Engineer: The target, a rhodanese domain-containing protein from Hyphomicrobiales, offers a surface where greasy side chains lie among charged ones, many of them arginines. How does a small helical binder cover the first kind while accommodating the second?
Target: MNRRAFLLLAATCSLPRHAEAQTPLPSLSVRETHEAVKAGKLVLVDIRTSEEWADTGVPEGAIKLDMTGSAFEVRLAALKLDHPGKPIALICRTGNRTSTLQKKLAGRGWTNLIDVRGGLLGNPKDKGWLAEGLPVTTYP
Our 87-residue starting binder: DIKETILRIGYEILEELVEIKIIKLAKKFKKIERKLEKDPKNKKYRRIHKRLTKKIKKLMDLEADMLANENYGDLEFYLEPFIALLD

The predicted pose of the binder on its target:
């Protein structure tokens, strides 16, 4: 009885690769992000390079903060201090860099960071800022 | 036990002092960035900016290490590097 029940639990190993995922971190679509920025509910940060900003423009209302800069983490911390209690949403080109960054910073004790799914250009799972027709500001 | 409680309280106080120092230095960092916006080639401001960036990064790493290690008996291990960063 217990051995058969145990094997059935093991056979339901179609189970949760999901269960091995860590605590899910918050994310928003680009459209949800745009609405929240307009409502003053979050701070949007574009962590891409200046070349990428010039190529597509920057999401309207976003703060530009290149993650490759040596002062990036310090500048992000200073930004959190200017906006106490507000989430900071991170946007990149396709969502990969910001998803990785969010996980890294959460493991280092950072809170209230949101990953913007799809970034500027989108990926197979999520539409990007441009495909949704959302407004950008030119750079420079 | 009383000893373990004292060490826990000391550890938590040190965590708070690290955070307070980070905030204080981050305010100076923002002031220096505003000065550099107006005078980007200023050697003094560039030197101060670089020094502040390094010190704040070290304090943030210390805070992250303390968060990851919740062994309150390690208080002295974190206290010494924090004191070194106070000047």
């Amino acid at each position: 009885m217990n051995r058969r029940a145990f094997l059935l639990l093991a056979a339901t190993c179609s189970l949760p690769r999901h269960a091995e995922a860590q605590t899910p971190l918050p994310s928003l679509s680009v459209r949800e992000t745009h609405e929240a920025v307009k409502a003053g509910k979050l701070v949007l940060v574009d962590i891409r390079t200046s070349e990428e900003w010039a190529d597509t423009g920057v999401p309207e209302g976003a703060i530009k903060l290149d993650m490759t800069g040596s002062a990036f983490e310090v500048r992000l911390a200073a930004l959190k201090l200017d906006h106490p209690g507000k989430p900071i949403a991170l946007i990149c080109r396709t969502g990969n860099r910001t998803s990785t960054l969010q996980k890294k910073l959460a493991g280092r004790g950072w809170t209230n960071l949101i990953d913007v799914r799809g970034g500027l250009l989108g990926n197979p799972k999520d539409k990007g800022w441009l495909a949704e027709g959302l407004p950008v500001t030119t750079y420079p | 036990d009383i000893k373990e409680t004292i060490l826990r309280i000391g550890y938590e106080i040190l965590e708070e002092l690290v955070e307070i120092k980070i905030i204080k230095l981050a305010k100076k960092f923002k002031k220096i960035e505003r000065k550099l916006e107006k005078d980007p080639k200023n050697k003094k401001y560039r030197r101060i900016h670089k020094r502040l960036t390094k010190k704040i990064k070290k304090l943030m790493d210390l805070e992250a290490d303390m968060l990851a290690n919740e062994n309150y008996g390690d208080l002295e291990f974190y206290l010494e590097p924090f004191i070194a960063l106070l000047d």

Analyst: Every structure and outcome here is a computed prediction, with no binding measured. Each mutant is made from the best binder so far, the template, and compared with it.

Engineer: On the binder's first helix, Phe29 packs against target Val74 and Arg75. Is Phe29 to Leu a gain-of-affinity edit?

Analyst: No, predicted affinity falls sharply, and the mutant has no reliable bound position. Leucine is also hydrophobic, so the site probably needs the ring's size or flat face.

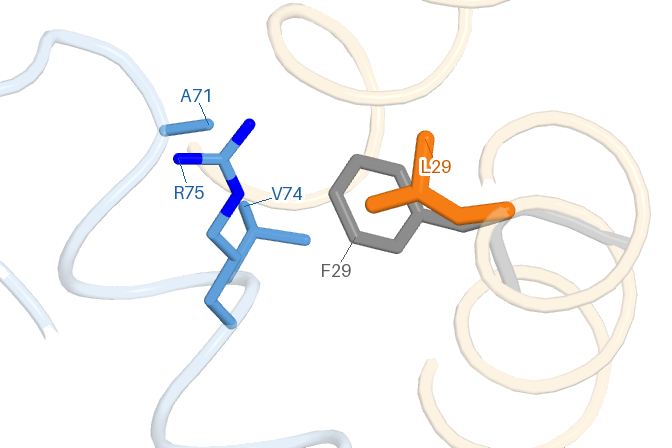
Binder Phe29 to Leu beside target Ala71, Val74 and Arg75, with the old side chain gray, the new orange and the target's residues blue. Throughout, dashed lines are the polar contacts of just the one model drawn; the text counts only contacts that most of the models share.

Engineer: On the second helix, Lys57 hydrogen-bonds to the backbone of target Ser70. Does Lys57 to Asn weaken binding?

Analyst: No, it is predicted to strengthen it, and this becomes the template. Asn57 keeps that bond while the binder shifts. A compact, neutral side chain may fit more easily here.

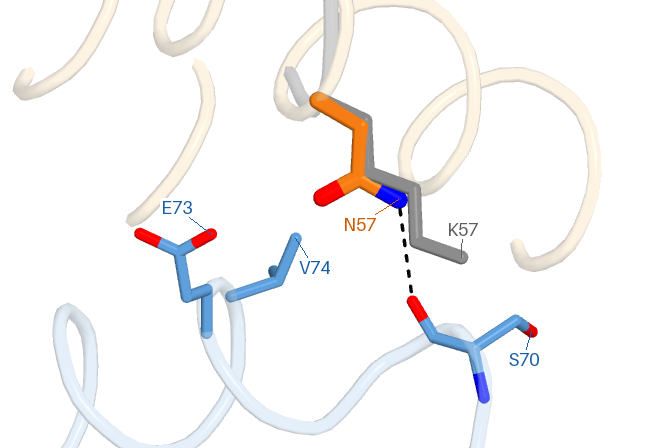
Binder Lys57 to Asn with target Ser70, Glu73 and Val74.

Engineer: Glu19, on the first helix, rests against target Arg3, Arg4 and Leu7, and Asp61, on the second, forms a salt bridge with target Arg108. Do Glu19 to Arg and Asp61 to Gln together damage the interface?

Analyst: Yes, predicted binding suffers badly. Arg19 finds no stable partner and Gln61 only grazes Arg108. The binder moves, gaining some packing elsewhere but losing its Asn57 hydrogen bond. Removing two acids near arginines plausibly hurts, though their effects can't be separated.

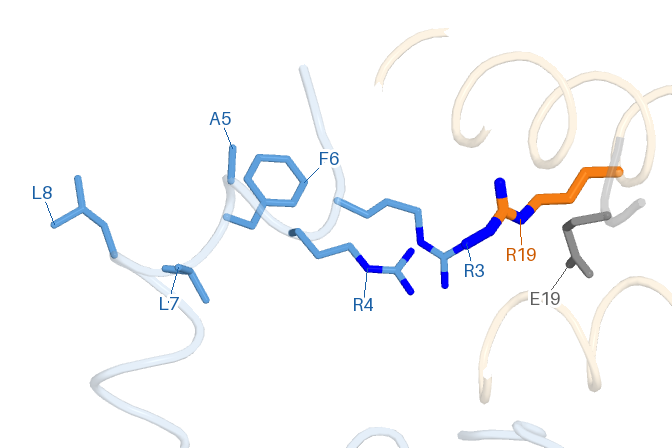
Binder Glu19 to Arg with target Arg3 through Leu8.

Engineer: Ile22, on the first helix, has no consistent target contact. Does the Ile22 to Thr mutant bind more tightly or more loosely?

Analyst: Much more loosely, in the prediction. The binder shifts, bringing Thr22 against target Phe6 and Met60 against target Val74. Those gains don't explain the loss; perhaps isoleucine supports the binder's own fold.

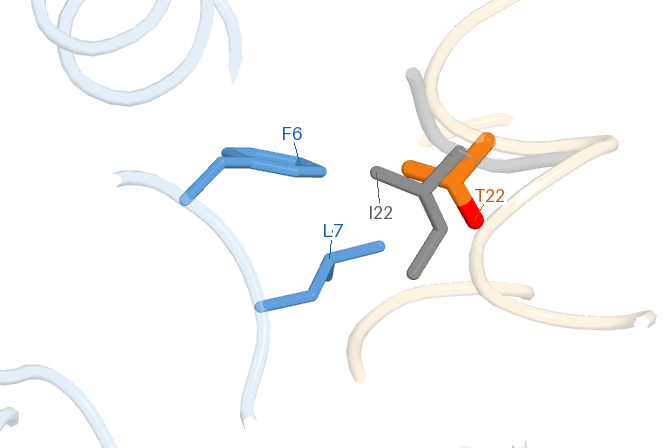
Binder Ile22 to Thr with target Phe6 and Leu7.

Engineer: Lys30, on the first helix, packs on target Ala78 and makes a salt bridge with target Asp82. What is the expected outcome of Lys30 to Asn?

Analyst: Diminished predicted binding. In a shifted pose, Asn30 still lies against Ala78 and hydrogen-bonds to its backbone and to Asp82. Neutral hydrogen bonds apparently don't replace the charge pair.

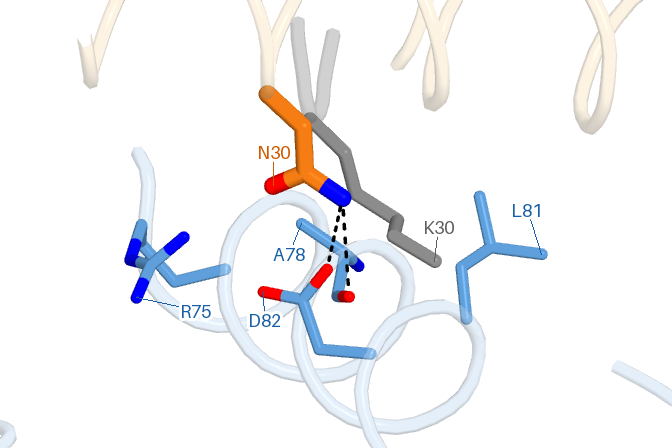
Binder Lys30 to Asn with target Arg75, Ala78, Leu81 and Asp82.

Engineer: How does Lys30 to His, replacing the same partner of target Ala78 and Asp82, change affinity?

Analyst: It lowers predicted affinity greatly. The binder moves, and His30 hydrogen-bonds to Asp82 but loses the Ala78 packing. Shorter and mostly uncharged, histidine seems to do neither of lysine's jobs well.

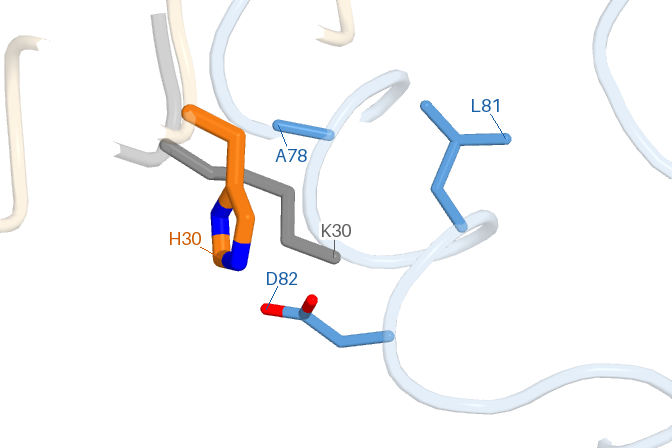
Binder Lys30 to His with target Ala78, Leu81 and Asp82.

Engineer: Glu16, on the first helix, just brushes target Arg3. Does Glu16 to Pro gain affinity?

Analyst: No, it reduces modelled affinity. Pro16 holds no contact with the target. Proline lacks the backbone hydrogen a helix uses for bonding, so it may distort this stretch.

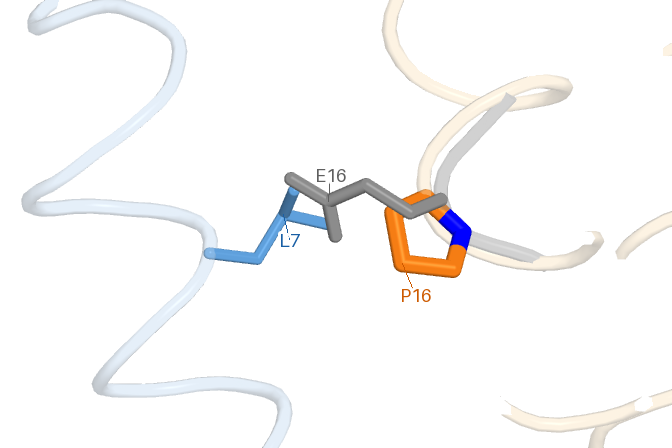
Binder Glu16 to Pro with target Leu7.

Engineer: Phe29 lies against target Val74 and Arg75, and Ala64, on the second helix, against target Arg108. Do Phe29 to Asn and Ala64 to Asn together weaken binding?

Analyst: Yes, drastically in the prediction, with no dependable docking left. Losing the ring could suffice, given the leucine result, so this says little about position 64.

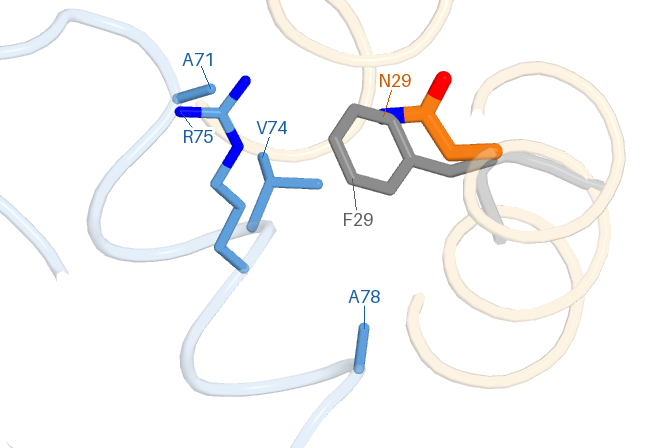
Binder Phe29 to Asn with target Ala71, Val74, Arg75 and Ala78.

Engineer: Glu19 touches target Arg3, Arg4 and Leu7, while Glu63, on the second helix, has no regular partner. Do Glu19 to Arg and Glu63 to Asp damage the interface?

Analyst: Yes, binding is expected to suffer severely. The binder shifts and neither new residue keeps a target contact. Both mutants carrying Arg19 fare poorly, suggesting repulsion from the target's arginines, but that edit never appears alone.

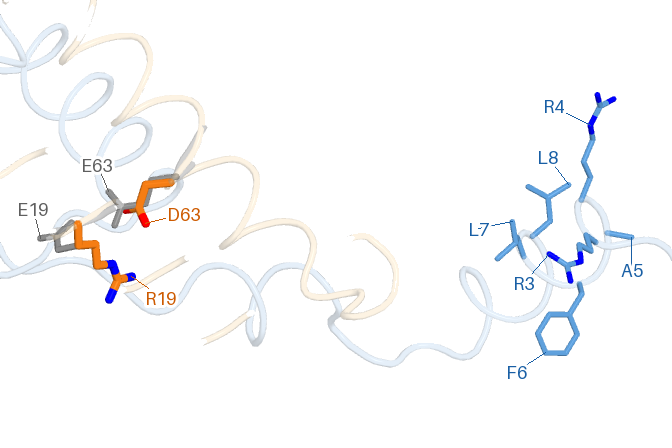
Binder Glu19 to Arg and Glu63 to Asp, with target Arg3 through Leu8.

Engineer: His49, on the second helix, lightly touches target Arg75. Is binding tighter or looser with His49 to Asp?

Analyst: Looser, as modelled. The pose changes and Asp49 forms no lasting contact, even with that arginine. The contacts offer no clear reason for the decline.

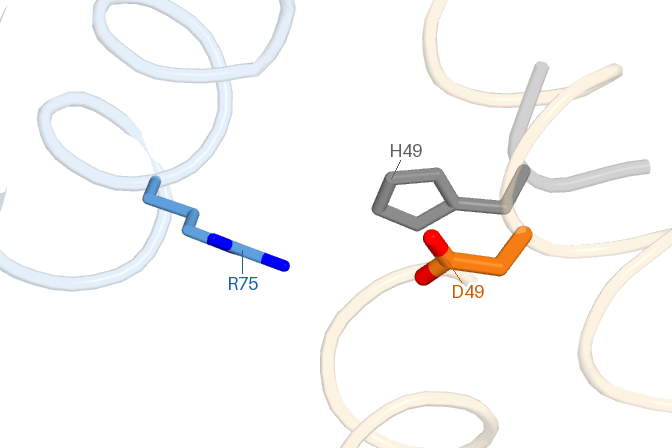
Binder His49 to Asp with target Arg75.

Engineer: Ala26, on the first helix, grazes target Leu81. Leu67, on the second, skims target Arg4, Arg17, His18, Arg108 and Gly109. What should we expect from Ala26 to Val with Leu67 to Ile?

Analyst: Improved predicted binding, so both edits enter the template. Val26 packs against target Ala77, Ala78 and Leu81, and Phe29 now also reaches target Ala71. Ile67 only brushes target Gly107, Arg108 and Gly109. Valine plausibly fills a hydrophobic gap, but the gain belongs to the pair.

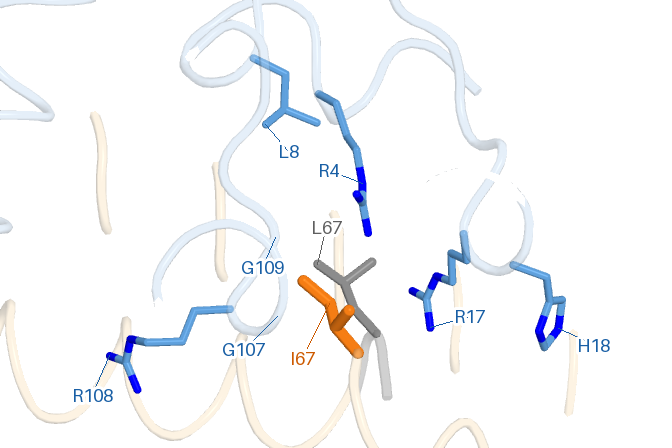
Binder Leu67 to Ile with target Arg4, Leu8, Arg17, His18 and Gly107 through Gly109.

Engineer: Val26 now covers target Ala77, Ala78 and Leu81, and Lys30 meets target Ala78 and Asp82. How do Val26 to Ala and Lys30 to Asp change affinity?

Analyst: Predicted affinity drops steeply, and no trustworthy complex emerges. Alanine presumably gives up packing while Asp30 would face another acid in target Asp82. Either edit may contribute.

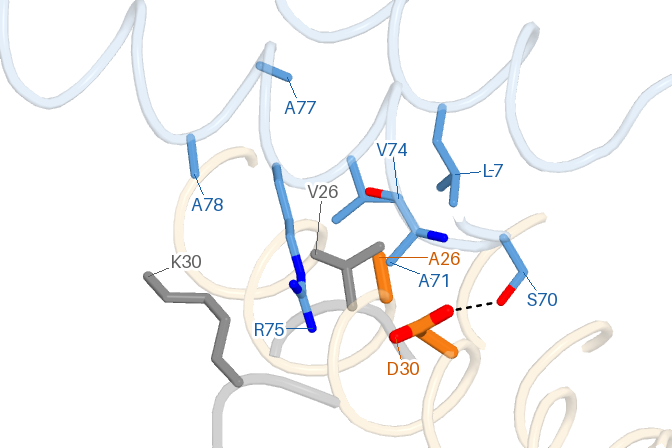
Binder Val26 to Ala and Lys30 to Asp, with target Leu7, Ser70, Ala71, Val74, Arg75, Ala77 and Ala78.

Engineer: Asp61 forms its salt bridge with target Arg108. Is Asp61 to Trp a gain in affinity?

Analyst: No, computed affinity declines. Trp61 lies against Arg108, and the binder shifts, bringing Met60 onto target Val74. An aromatic ring can pair with arginine, but here it seems worth less than a negative charge.

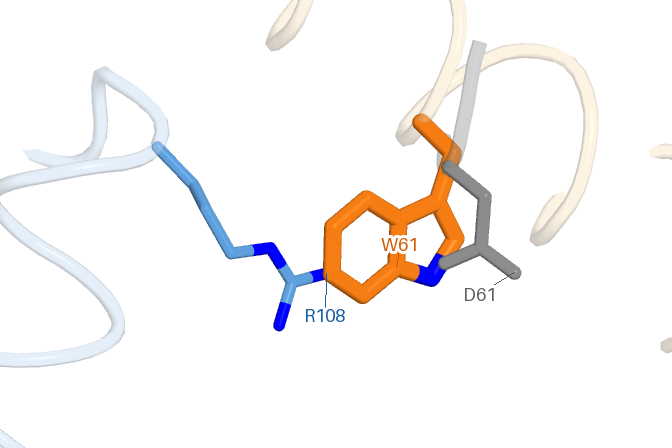
Binder Asp61 to Trp with target Arg108.

Engineer: Glu12, on the first helix, has no stable target contact, and Asn57 bonds to the backbone of target Ser70. Do Glu12 to Arg and Asn57 to Leu weaken binding?

Analyst: No, predicted binding looks about the same, and the template stays. Arg12 grazes target Leu15, and Leu57 packs on target Val74. That packing may offset the lost hydrogen bond, though the two edits could also mask each other.

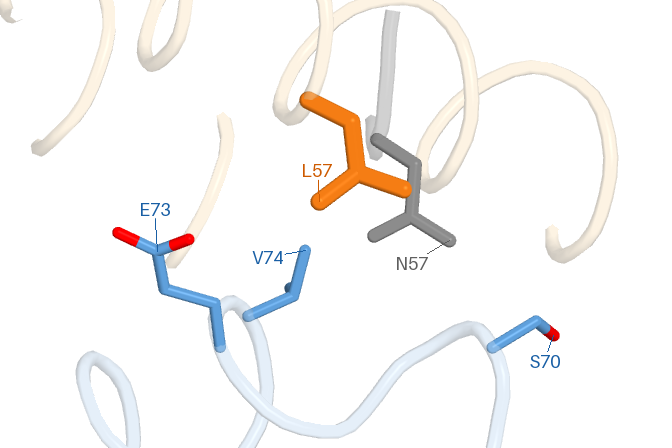
Binder Asn57 to Leu with target Ser70, Glu73 and Val74.

Engineer: Does Asn57 to Asp, changing that same partner of target Ser70, damage the interface?

Analyst: Yes, predicted binding suffers. Asp57 only skims target Ser70 and Val74, although Glu19 gains packing on target Phe6 and a hydrogen bond to the backbone of target Leu7. Aspartate lacks the amide's hydrogen donor, and nearby target Glu73 may repel it.

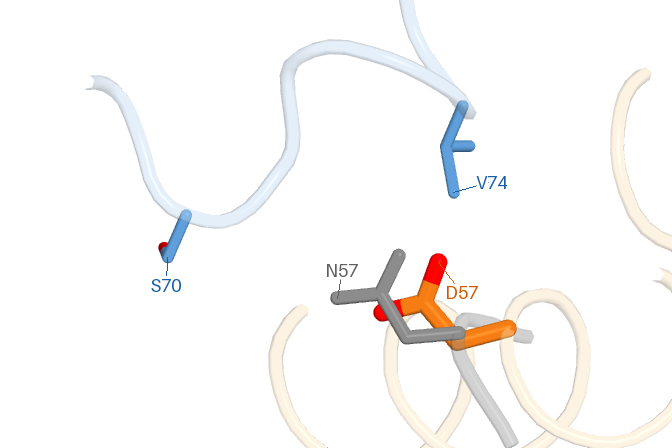
Binder Asn57 to Asp with target Ser70 and Val74.

Engineer: And with Asn57 to Phe, again replacing the side chain bonded to target Ser70, is binding tighter or looser?

Analyst: The prediction is looser. Phe57 makes only glancing contact with target Glu73, Val74 and Arg108. The ring loses the hydrogen bond and is perhaps too bulky to settle as leucine does.

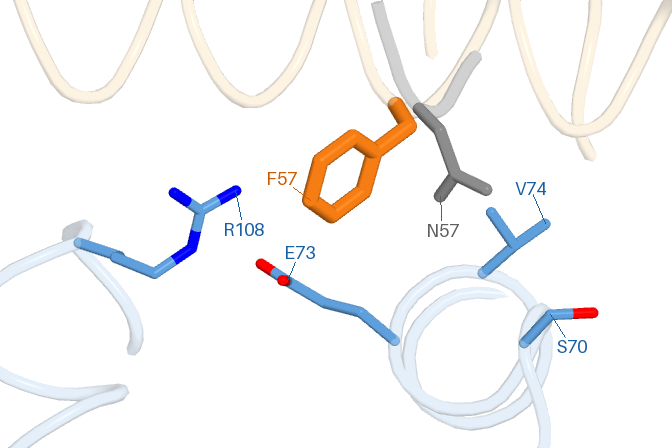
Binder Asn57 to Phe with target Ser70, Glu73, Val74 and Arg108.

Engineer: Which design comes out best overall?

Analyst: The template carrying Lys57 to Asn, Ala26 to Val and Leu67 to Ile. Its interface is modelled with confidence, and its predicted binding is far better than the start's.
Its sequence: DIKETILRIGYEILEELVEIKIIKLVKKFKKIERKLEKDPKNKKYRRIHKRLTKKINKLMDLEADMIANENYGDLEFYLEPFIALLD

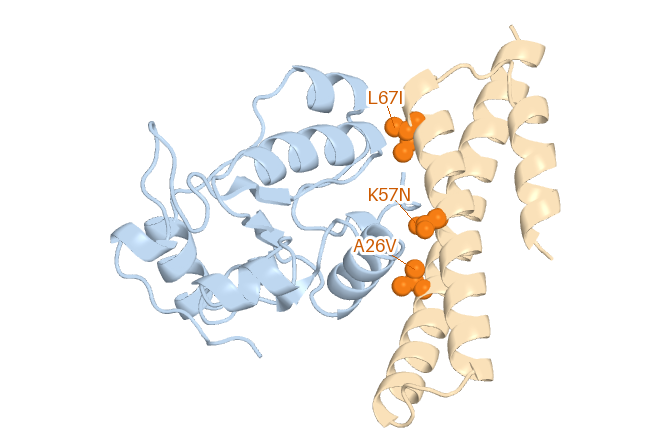
The whole final complex, with the target pale blue, the binder pale orange and the side chains that differ from the start as orange spheres.

Engineer: So what does this target want from a binder?

Analyst: The predictions favor hydrophobic cover for the target surface from Ala71 to Leu81: an aromatic ring at binder position 29 and, on the evidence of paired edits, valine at 26. Binder Thr53, Ile56 and Met60 pack alongside, while Ile23 meets target Phe6 and Leu7, and Ala64 meets target Arg108. Position 57 does best with a modest-sized neutral side chain, asparagine or possibly leucine.

Around that core they favor complementary charges, with binder Lys30 facing target Asp82 and binder Asp61 facing target Arg108. Binder Glu15, Glu33 and Glu70 also pair with target Arg3, Arg75 and Arg17, respectively, though no edit tests them.

They argue against losing the ring at binder position 29, trading the salt bridges at 30 and 61 for neutral contacts, or placing charge or bulk at 57. Proline at 16, threonine at 22, aspartate at 49 and probably arginine at 19 are also best avoided.